# Mutations in a nanobody designed against a Rhodovibrio calcineurin-like phosphoesterase superfamily protein

Target sequence: MPETFLIADLHFGHANILRYETTNRPFPDVATHDATLIARWNARVGPRDTVWVLGDFAWSPAAAKAALRALQGRIQLVMGDHDRRWLGGDGLGFDAVAEVHGAVKIAKDTLLTHVPAILGPKYARNIHGHTHSRAVGDGAHVCVSVEHTGLAPLTWAEVQARFQEDGRGANSAPS

Starting nanobody, numbered sequentially: EVQLVESGGGLVQAGGSLRLSCVASGINLDTNGMAWYRQPPGNERDWVATIIRDLIRYADSVKGRFTVSRDNAKNTLYLQMNSLEPEDTATYYCWDALYDIWGQGTLVTVSS

Backbone model:
């Protein structure tokens, strides 16, 4: 059966991310960084699987084109603040991936966004990126920035487990 | 269980050519990201080239002179090096991106 995966903030082609995220992206250069992320994605994601990328896929049209050529699976993008850097450049229109979204409801009560969302009464859960290594789970929010995923996409089931772990790991005391 | 073994290094005059081999075991060369790096004497390792599925990339310093290829039947990655310069003198390593595994390296010396 095809699987659904989630990941965010790959930052393909972004050399300066290595200076900002030295602990969780410990690579000597962007070529090593990008190759590692592609390899870990392809080890989990097959050609019929779907990957929700929750923003900040690539830093340039050239990096996006290279990554899209090498990555397996059907990509559905939730736009991040840096994705305007590559969508529309070097012949990459909105059809460069399977779907492009601003935000999306999934599984009836879960909101997919690039930035963490303040949840109204219609949504119990938010899966997001953007905050990189600074994210802290709270039972209602899970960050799938690569800094929290081991640089690989997580399955839907793994993300659901993160909601449970974050609730237990966040201390049961009321905040 | 994952191993990479480089060979084909040696002494060559400037302008010459060499082909390096990297024999892999425990790796699917078709889907795994592979790369060549080099370490000049007394210097850091530098990226040379990457091959992942359809993606092939080269460092600017070797573009047009070096070619990466693979032979799936022999489970071998190649680096064809043409128009060699003394600045290409280094120990050359192959690298697997998935397992973060390096070979032992093969020395290339380019004399003037």
């Amino acid at each position: 059966m095809p699987e659904t995966f989630l990941i965010a903030d790959l930052h393909f082609g972004h050399a300066n991310i290595l200076r900002y995220e030295t602990t969780n992206r410990p690579f000597p250069d962007v070529a090593t960084h990008d190759a590692t992320l592609i390899a870990r994605w392809n080890a989990r994601v097959g050609p019929r699987d779907t990957v929700w990328v929750l923003g900040d896929f690539a830093w340039s049209p050239a990096a996006a084109k290279a990554a899209l050529r090498a990555l397996q699976g059907r990509i559905q993008l939730v736009m991040g603040d840096h994705d305007r850097r590559w969508l529309g450049g070097d012949g990459l229109g909105f059809d460069a991936v399977a779907e492009v979204h601003g935000a999306v409801k999934i599984a009836k009560d879960t909101l997919l966004t690039h930035v963490p969302a303040i949840l109204g009464p219609k949504y119990a859960r938010n899966i997001h990126g953007h905050t990189h290594s600074r994210a802290v789970g709270d039972g209602a929010h899970v960050c799938v920035s690569v800094e929290h995923t081991g640089l690989a996409p997580l399955t839907w089931a793994e993300v659901q487990a993160r909601f449970q772990e974050d609730g237990r790991g966040a201390n049961s005391a009321p905040s | 269980e994952v191993q990479l073994v480089e060979s084909g290094g040696g002494l060559v005059q400037a302008g010459g050519s060499l082909r390096l081999s990297c024999v892999a075991s425990g790796i699917n060369l078709d889907t795994n990201g592979m790369a060549w790096y080099r370490q000049p004497p007394g210097n850091e390792r530098d990226w040379v080239a990457t091959i992942i599925r359809d993606l092939i990339r080269y460092a600017d310093s070797v573009k047009g002179r070096f070619t990466v290829s693979r032979d799936n039947a022999k489970n071998t990655l190649y680096l064809q090096m043409n128009s060699l310069e003394p600045e290409d003198t280094a120990t050359y390593y192959c690298w697997d991106a998935l397992y973060d595994i390096w070979g032992q390296g093969t020395l290339v010396t380019v004399s003037s």

All structures and binding outcomes described here were computed, and none was measured.

## Step 1: D54F/Y99N

The D54F/Y99N form of the binder was predicted to grip the target more tightly than the starting design. In CDR2, D54 had only grazed target R69, whereas F54 hydrogen-bonded to it through the backbone, and binder I52 gained contact with target A70. CDR3 position 99 made no steady contact before or after. The contacts pointed to better seating of CDR2, although neither mutation was tested alone. Both entered the working design.

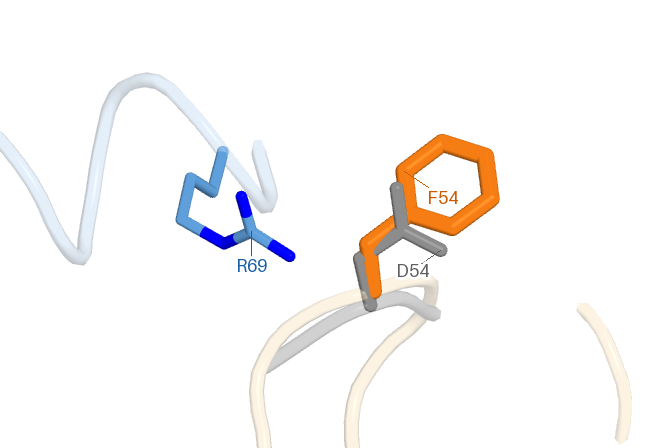
D54F beside target R69, with the old side chain gray, the new one orange and target residues blue. These views use one predicted model apiece and draw its polar contacts as dashes; only those that persist from model to model count as bonds in the text.

## Step 2: R53N

R53N rendered the binder far less potent in predicted binding and was discarded. In CDR2, R53 had hydrogen-bonded to the backbone of target A70 and L71 while lying against A70 and Q72. The variant could not be placed with confidence, perhaps because asparagine was too short to reach those backbone groups.

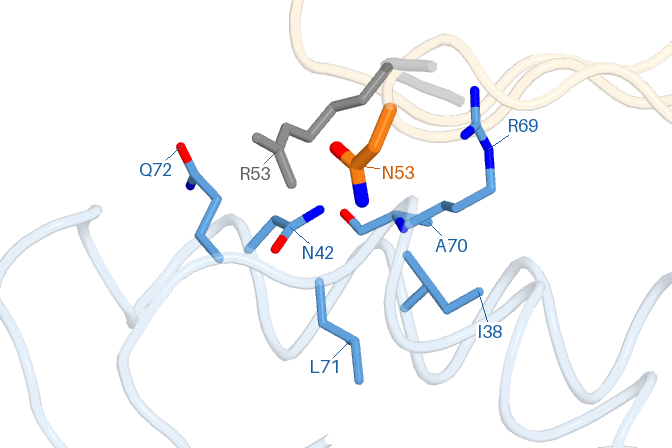
R53N laid onto the earlier pose, near target I38, N42, R69, A70, L71 and Q72.

## Step 3: F54Y/L98E

For F54Y/L98E, computed binding was far weaker than that of the working design, and both mutations were dropped. Binder F54 had made the backbone bond to target R69, and L98 in CDR3 had rested against target A39, R40 and A43. No reliable pose emerged. A carboxylate would probably suit the two alanines poorly, even beside R40, but the added hydroxyl at position 54 may also have contributed.

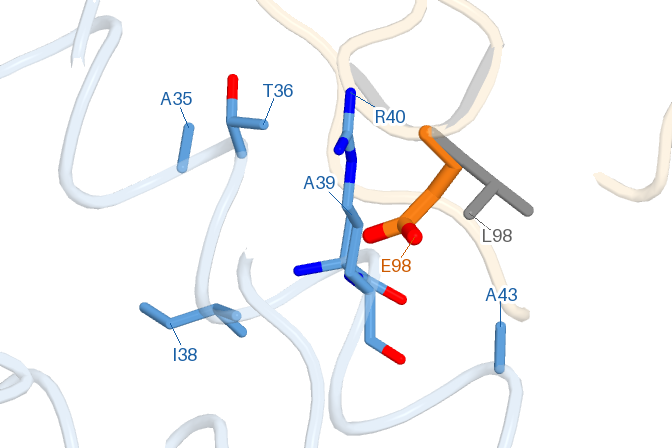
L98E laid onto the earlier pose, near target A35, T36, I38, A39, R40 and A43.

## Step 4: D100Q

With D100Q, the binder was expected to stick to the target about as well as before. D100 in CDR3 had no steady partner, while the longer glutamine formed a hydrogen bond to target T36. An exposed bond of this kind may do little more than replace one to water. D100 was retained.

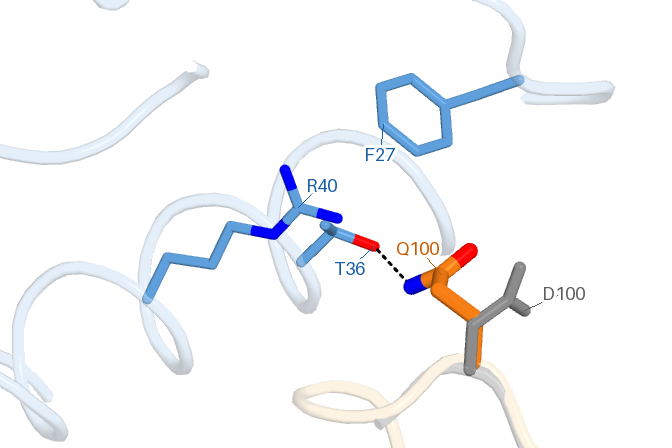
D100Q with target F27, T36 and R40.

## Step 5: A97G

The A97G form held the target far less tightly in the model and was set aside. The methyl group of A97 in CDR3 had sat against target A35, and the glycine variant had no well-defined placement. Glycine removes that methyl and frees the backbone, so both lost contact and a looser loop were plausible causes.

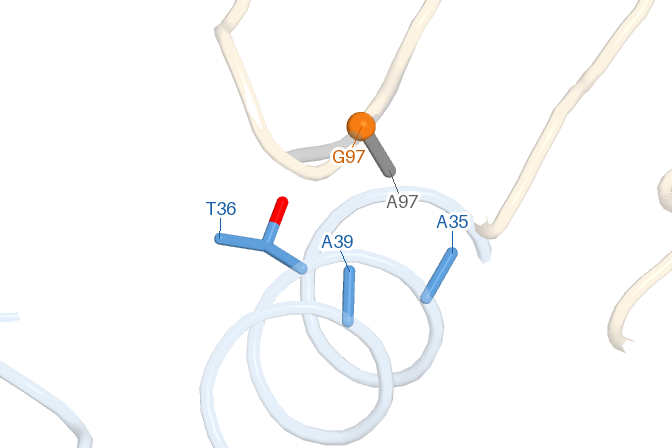
A97G laid onto the earlier pose, near target A35, T36 and A39.

## Step 6: L98V

L98V made the binder a far poorer predicted partner for the target. Leucine had spanned target A39, R40 and A43, but with valine the pose became uncertain. Valine is also nonpolar, which suggested that its shorter reach or its branching near the backbone was responsible. L98 stayed.

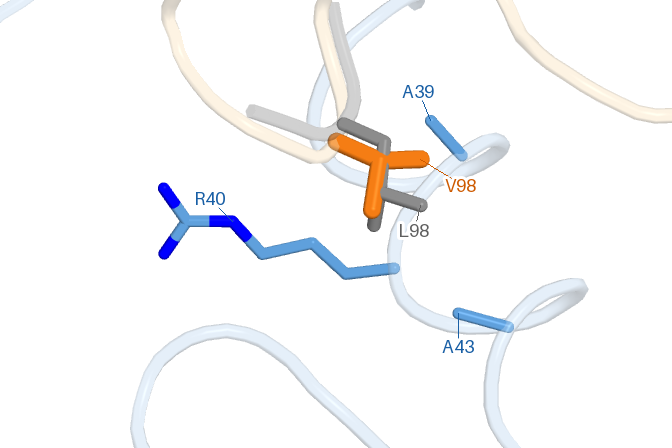
L98V with target A39, R40 and A43.

## Step 7: R53Y

Modelled binding of the R53Y variant fell far below that of the working design, which kept R53. No dependable arrangement replaced the arginine's bonds to the target A70 and L71 backbone. With both asparagine and tyrosine faring badly, the site appeared to favor a long, flexible hydrogen-bond donor.

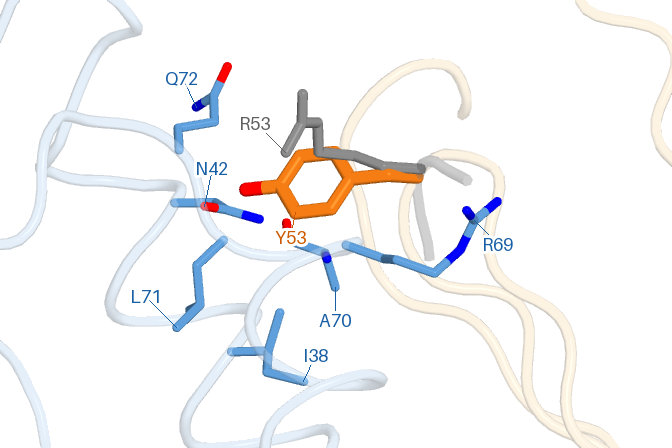
R53Y laid onto the earlier pose, near target I38, N42, R69, A70, L71 and Q72.

## Step 8: A97Y

A97Y was predicted to make the binder stick far less tightly and was not adopted. Alanine had fitted against target A35, whereas the tyrosine variant found no convincing pose. There was probably too little room between CDR3 and the target helix for an aromatic ring.

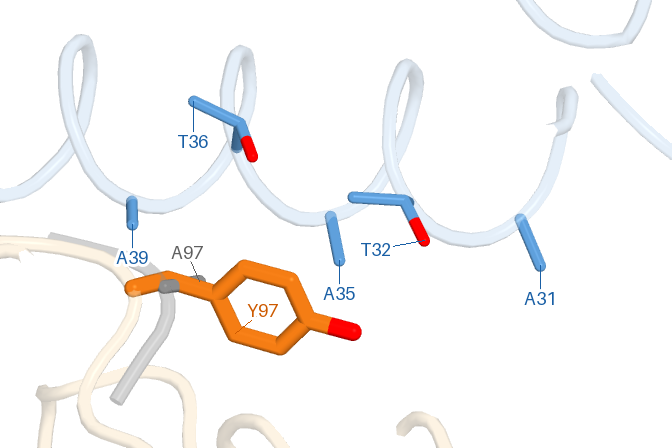
A97Y with target A31, T32, A35, T36 and A39.

## Step 9: L55K/L98S

The L55K/L98S form had a far weaker computed grip, and neither mutation was kept. L55 in CDR2 had covered target A66 and A70, and binder L98 had covered target A39, R40 and A43. The variant's position was unresolved. Both mutations put polar groups against alanine-rich surfaces, a likely mismatch, although their effects could not be separated.

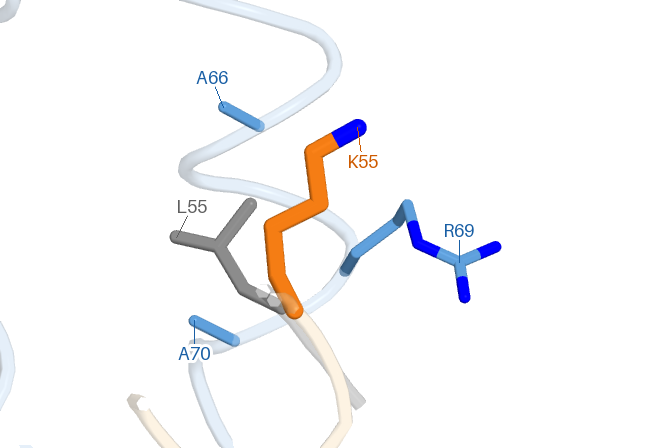
L55K laid onto the earlier pose, near target A66, R69 and A70.

## Step 10: F54T/L55Y

F54T/L55Y lowered the binder's predicted binding potency and was rejected. T54 made no steady contact where F54 had bonded to target R69, and Y55 lay against target R69 and A70 instead of A66 and A70. Binder I52 also lost target A35, and binder R53 lost its bond to the target L71 backbone. The pair appeared to unsettle CDR2 as a whole.

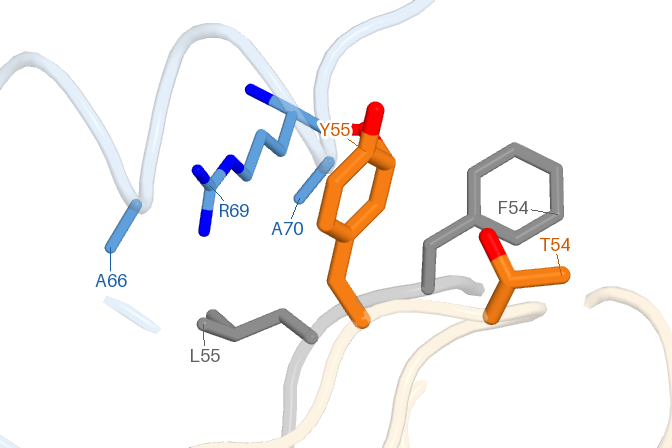
F54T/L55Y with target A66, R69 and A70.

## Step 11: T50V

The T50V variant's expected binding was far weaker than the working design's, so threonine remained. T50 in CDR2 had only brushed target A35, yet the similarly sized valine left no trustworthy pose. The contacts did not explain this, although the hydroxyl may have supported the binder's own structure.

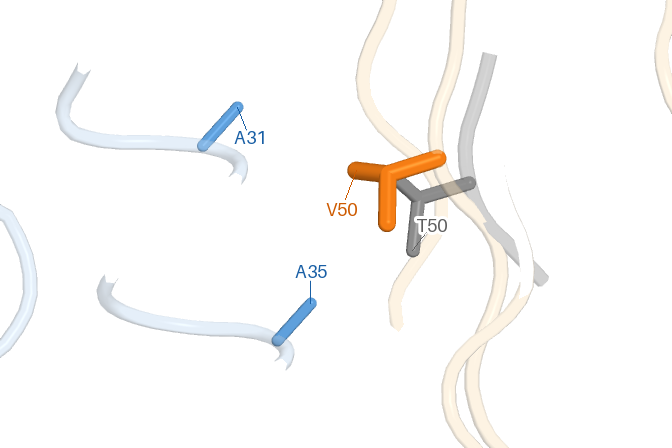
T50V with target A31 and A35.

## Step 12: R57N

With R57N, the modelled binder stuck far less tightly, and the mutation was abandoned. R57 in CDR2 had made only marginal contact with target D34, and the variant could not be positioned reliably. Lost attraction between opposite charges was a possible cause, but the contact alone did not account for so large an effect.

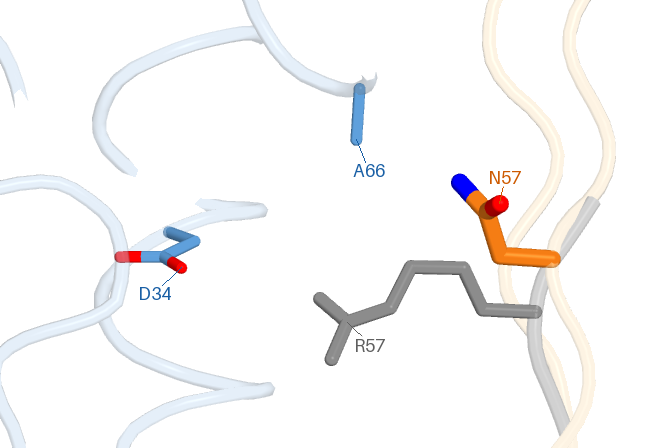
R57N with target D34 and A66.

## Step 13: W95L

The W95L form was predicted to grip far less tightly and was not carried forward. W95 in CDR3 had lain against target T32 and A35, whereas the leucine variant lacked a credible binding mode. The smaller side chain probably could not fill the space occupied by the broad indole ring.

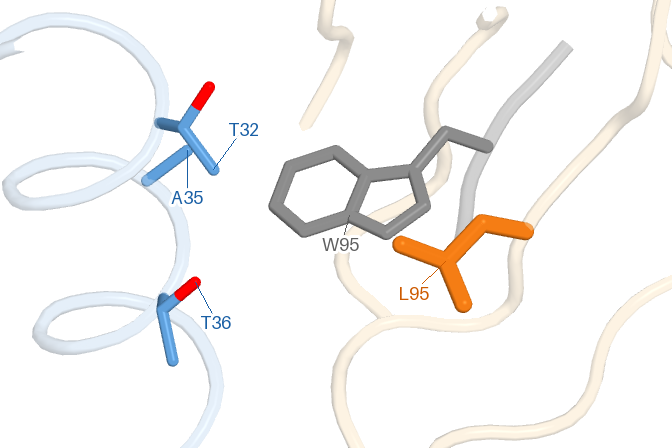
W95L with target T32, A35 and T36.

## Step 14: M34L

M34L rendered the binder more potent in predicted binding and joined the working design. Neither side chain at this CDR1 position touched the target steadily, so the contacts offered no explanation. The position usually faces the nanobody core, where leucine may have helped support the binding loops.

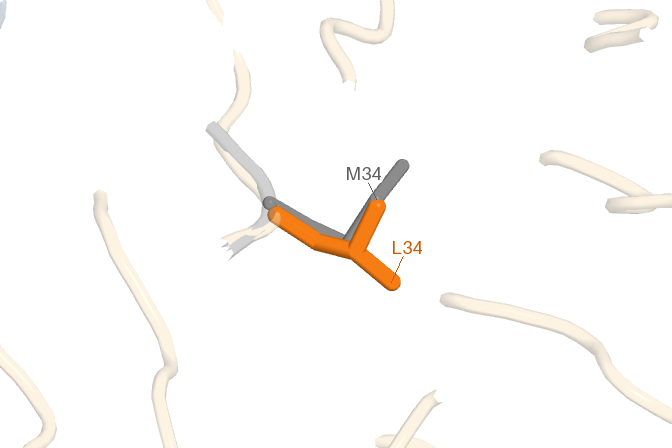
M34L, with no target residue close enough to be drawn.

## Step 15: L55N/L98Q

For L55N/L98Q, computed binding was far weaker than that of the working design, and both leucines were kept. Binder L55 had met target A66 and A70, and L98 had met target A39, R40 and A43. The double variant gave no secure placement. Neutral amides seemed poorly suited to these largely nonpolar patches, though neither was tested separately.

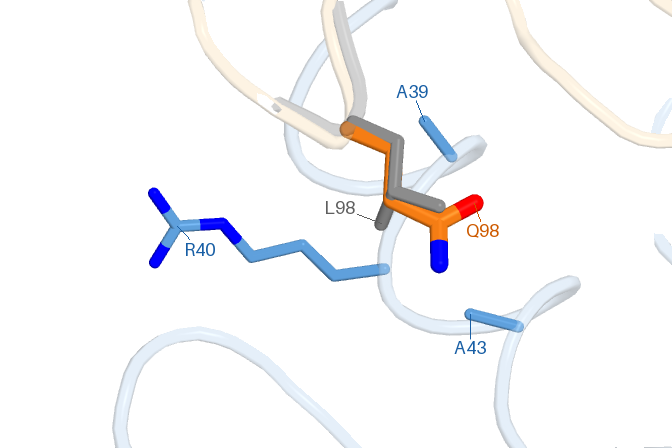
L98Q laid onto the earlier pose, near target A39, R40 and A43.

## Step 16: D100Q

D100Q, now in the presence of M34L, was predicted to leave the binder sticking much as before. Glutamine again hydrogen-bonded to target T36 where aspartate had no steady contact. The extra bond again brought no clear benefit, and D100 remained.

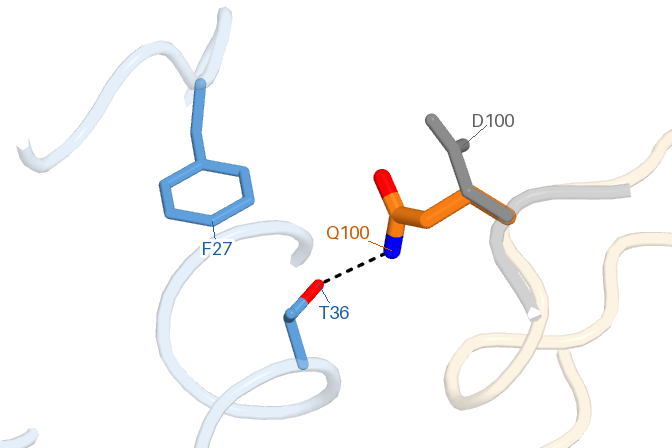
D100Q with target F27 and T36.

## Step 17: A97P

The A97P form was predicted to grip the target far more tightly and became the working design. Alanine had touched only target A35, whereas proline reached both A35 and A39. Binder T31 in CDR1 gained a backbone hydrogen bond to target N42 and contact with Q72, and binder F54 now bonded to target R69 backbone to backbone. Binder W95 lost its contact with A35. Proline probably added nonpolar surface and stiffened CDR3 without excessive bulk, consistent with the losses seen for flexible glycine and large tyrosine.

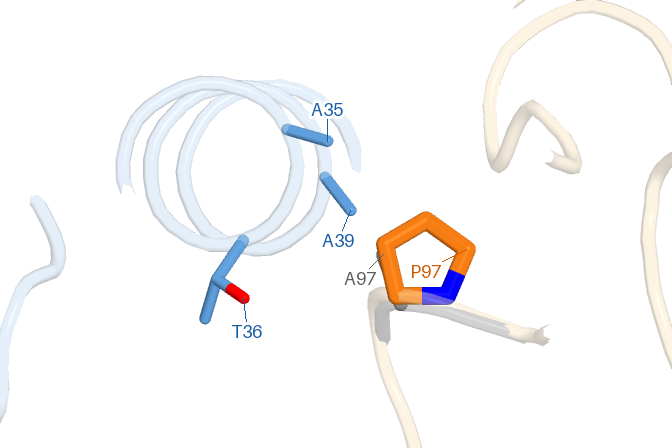
A97P with target A35, T36 and A39.

## The final design

The best design carried M34L/D54F/A97P/Y99N. It had a confidently modelled interface and was predicted to bind far better than the starting nanobody.

Final sequence: EVQLVESGGGLVQAGGSLRLSCVASGINLDTNGLAWYRQPPGNERDWVATIIRFLIRYADSVKGRFTVSRDNAKNTLYLQMNSLEPEDTATYYCWDPLNDIWGQGTLVTVSS

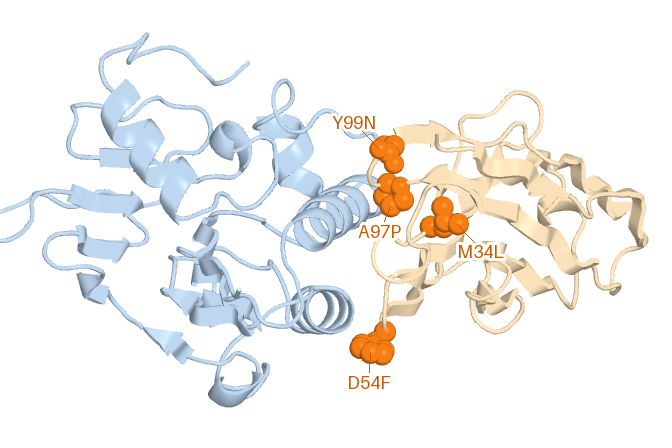
The final complex, with the target pale blue, the binder pale orange and side chains that differ from the start as orange spheres.

## What the predictions favored against this target

The predictions favored closely fitted nonpolar side chains over the target's alanine-rich helices. In CDR3, these were a large aromatic W95 against target T32, a compact, rigid P97 against A35 and A39, and L98 across A39, R40 and A43. In CDR2, I52 covered target A35, I38 and A70, and L55 covered A66 and A70, although I52 was never mutated and L55 never alone.

Polar contacts complemented this surface. Binder R53 was favored for reaching the target backbone at L71, while F54 lay against target R69 and bonded to its backbone. Binder T31 engaged target N42 and Q72, and framework residues Y37 and W47 met target T32 and A31, respectively, but these three binder positions went untested. The predictions also preferred binder L34, T50 and R57 despite little or no direct contact.

They argued against glycine or a bulky ring at binder position 97, smaller side chains at 95 and 98, and asparagine or tyrosine at 53. Polar replacements for L55 and L98 were also disfavored, though tested only in double mutants. An added hydrogen bond from binder position 100 to target T36 offered no clear predicted gain.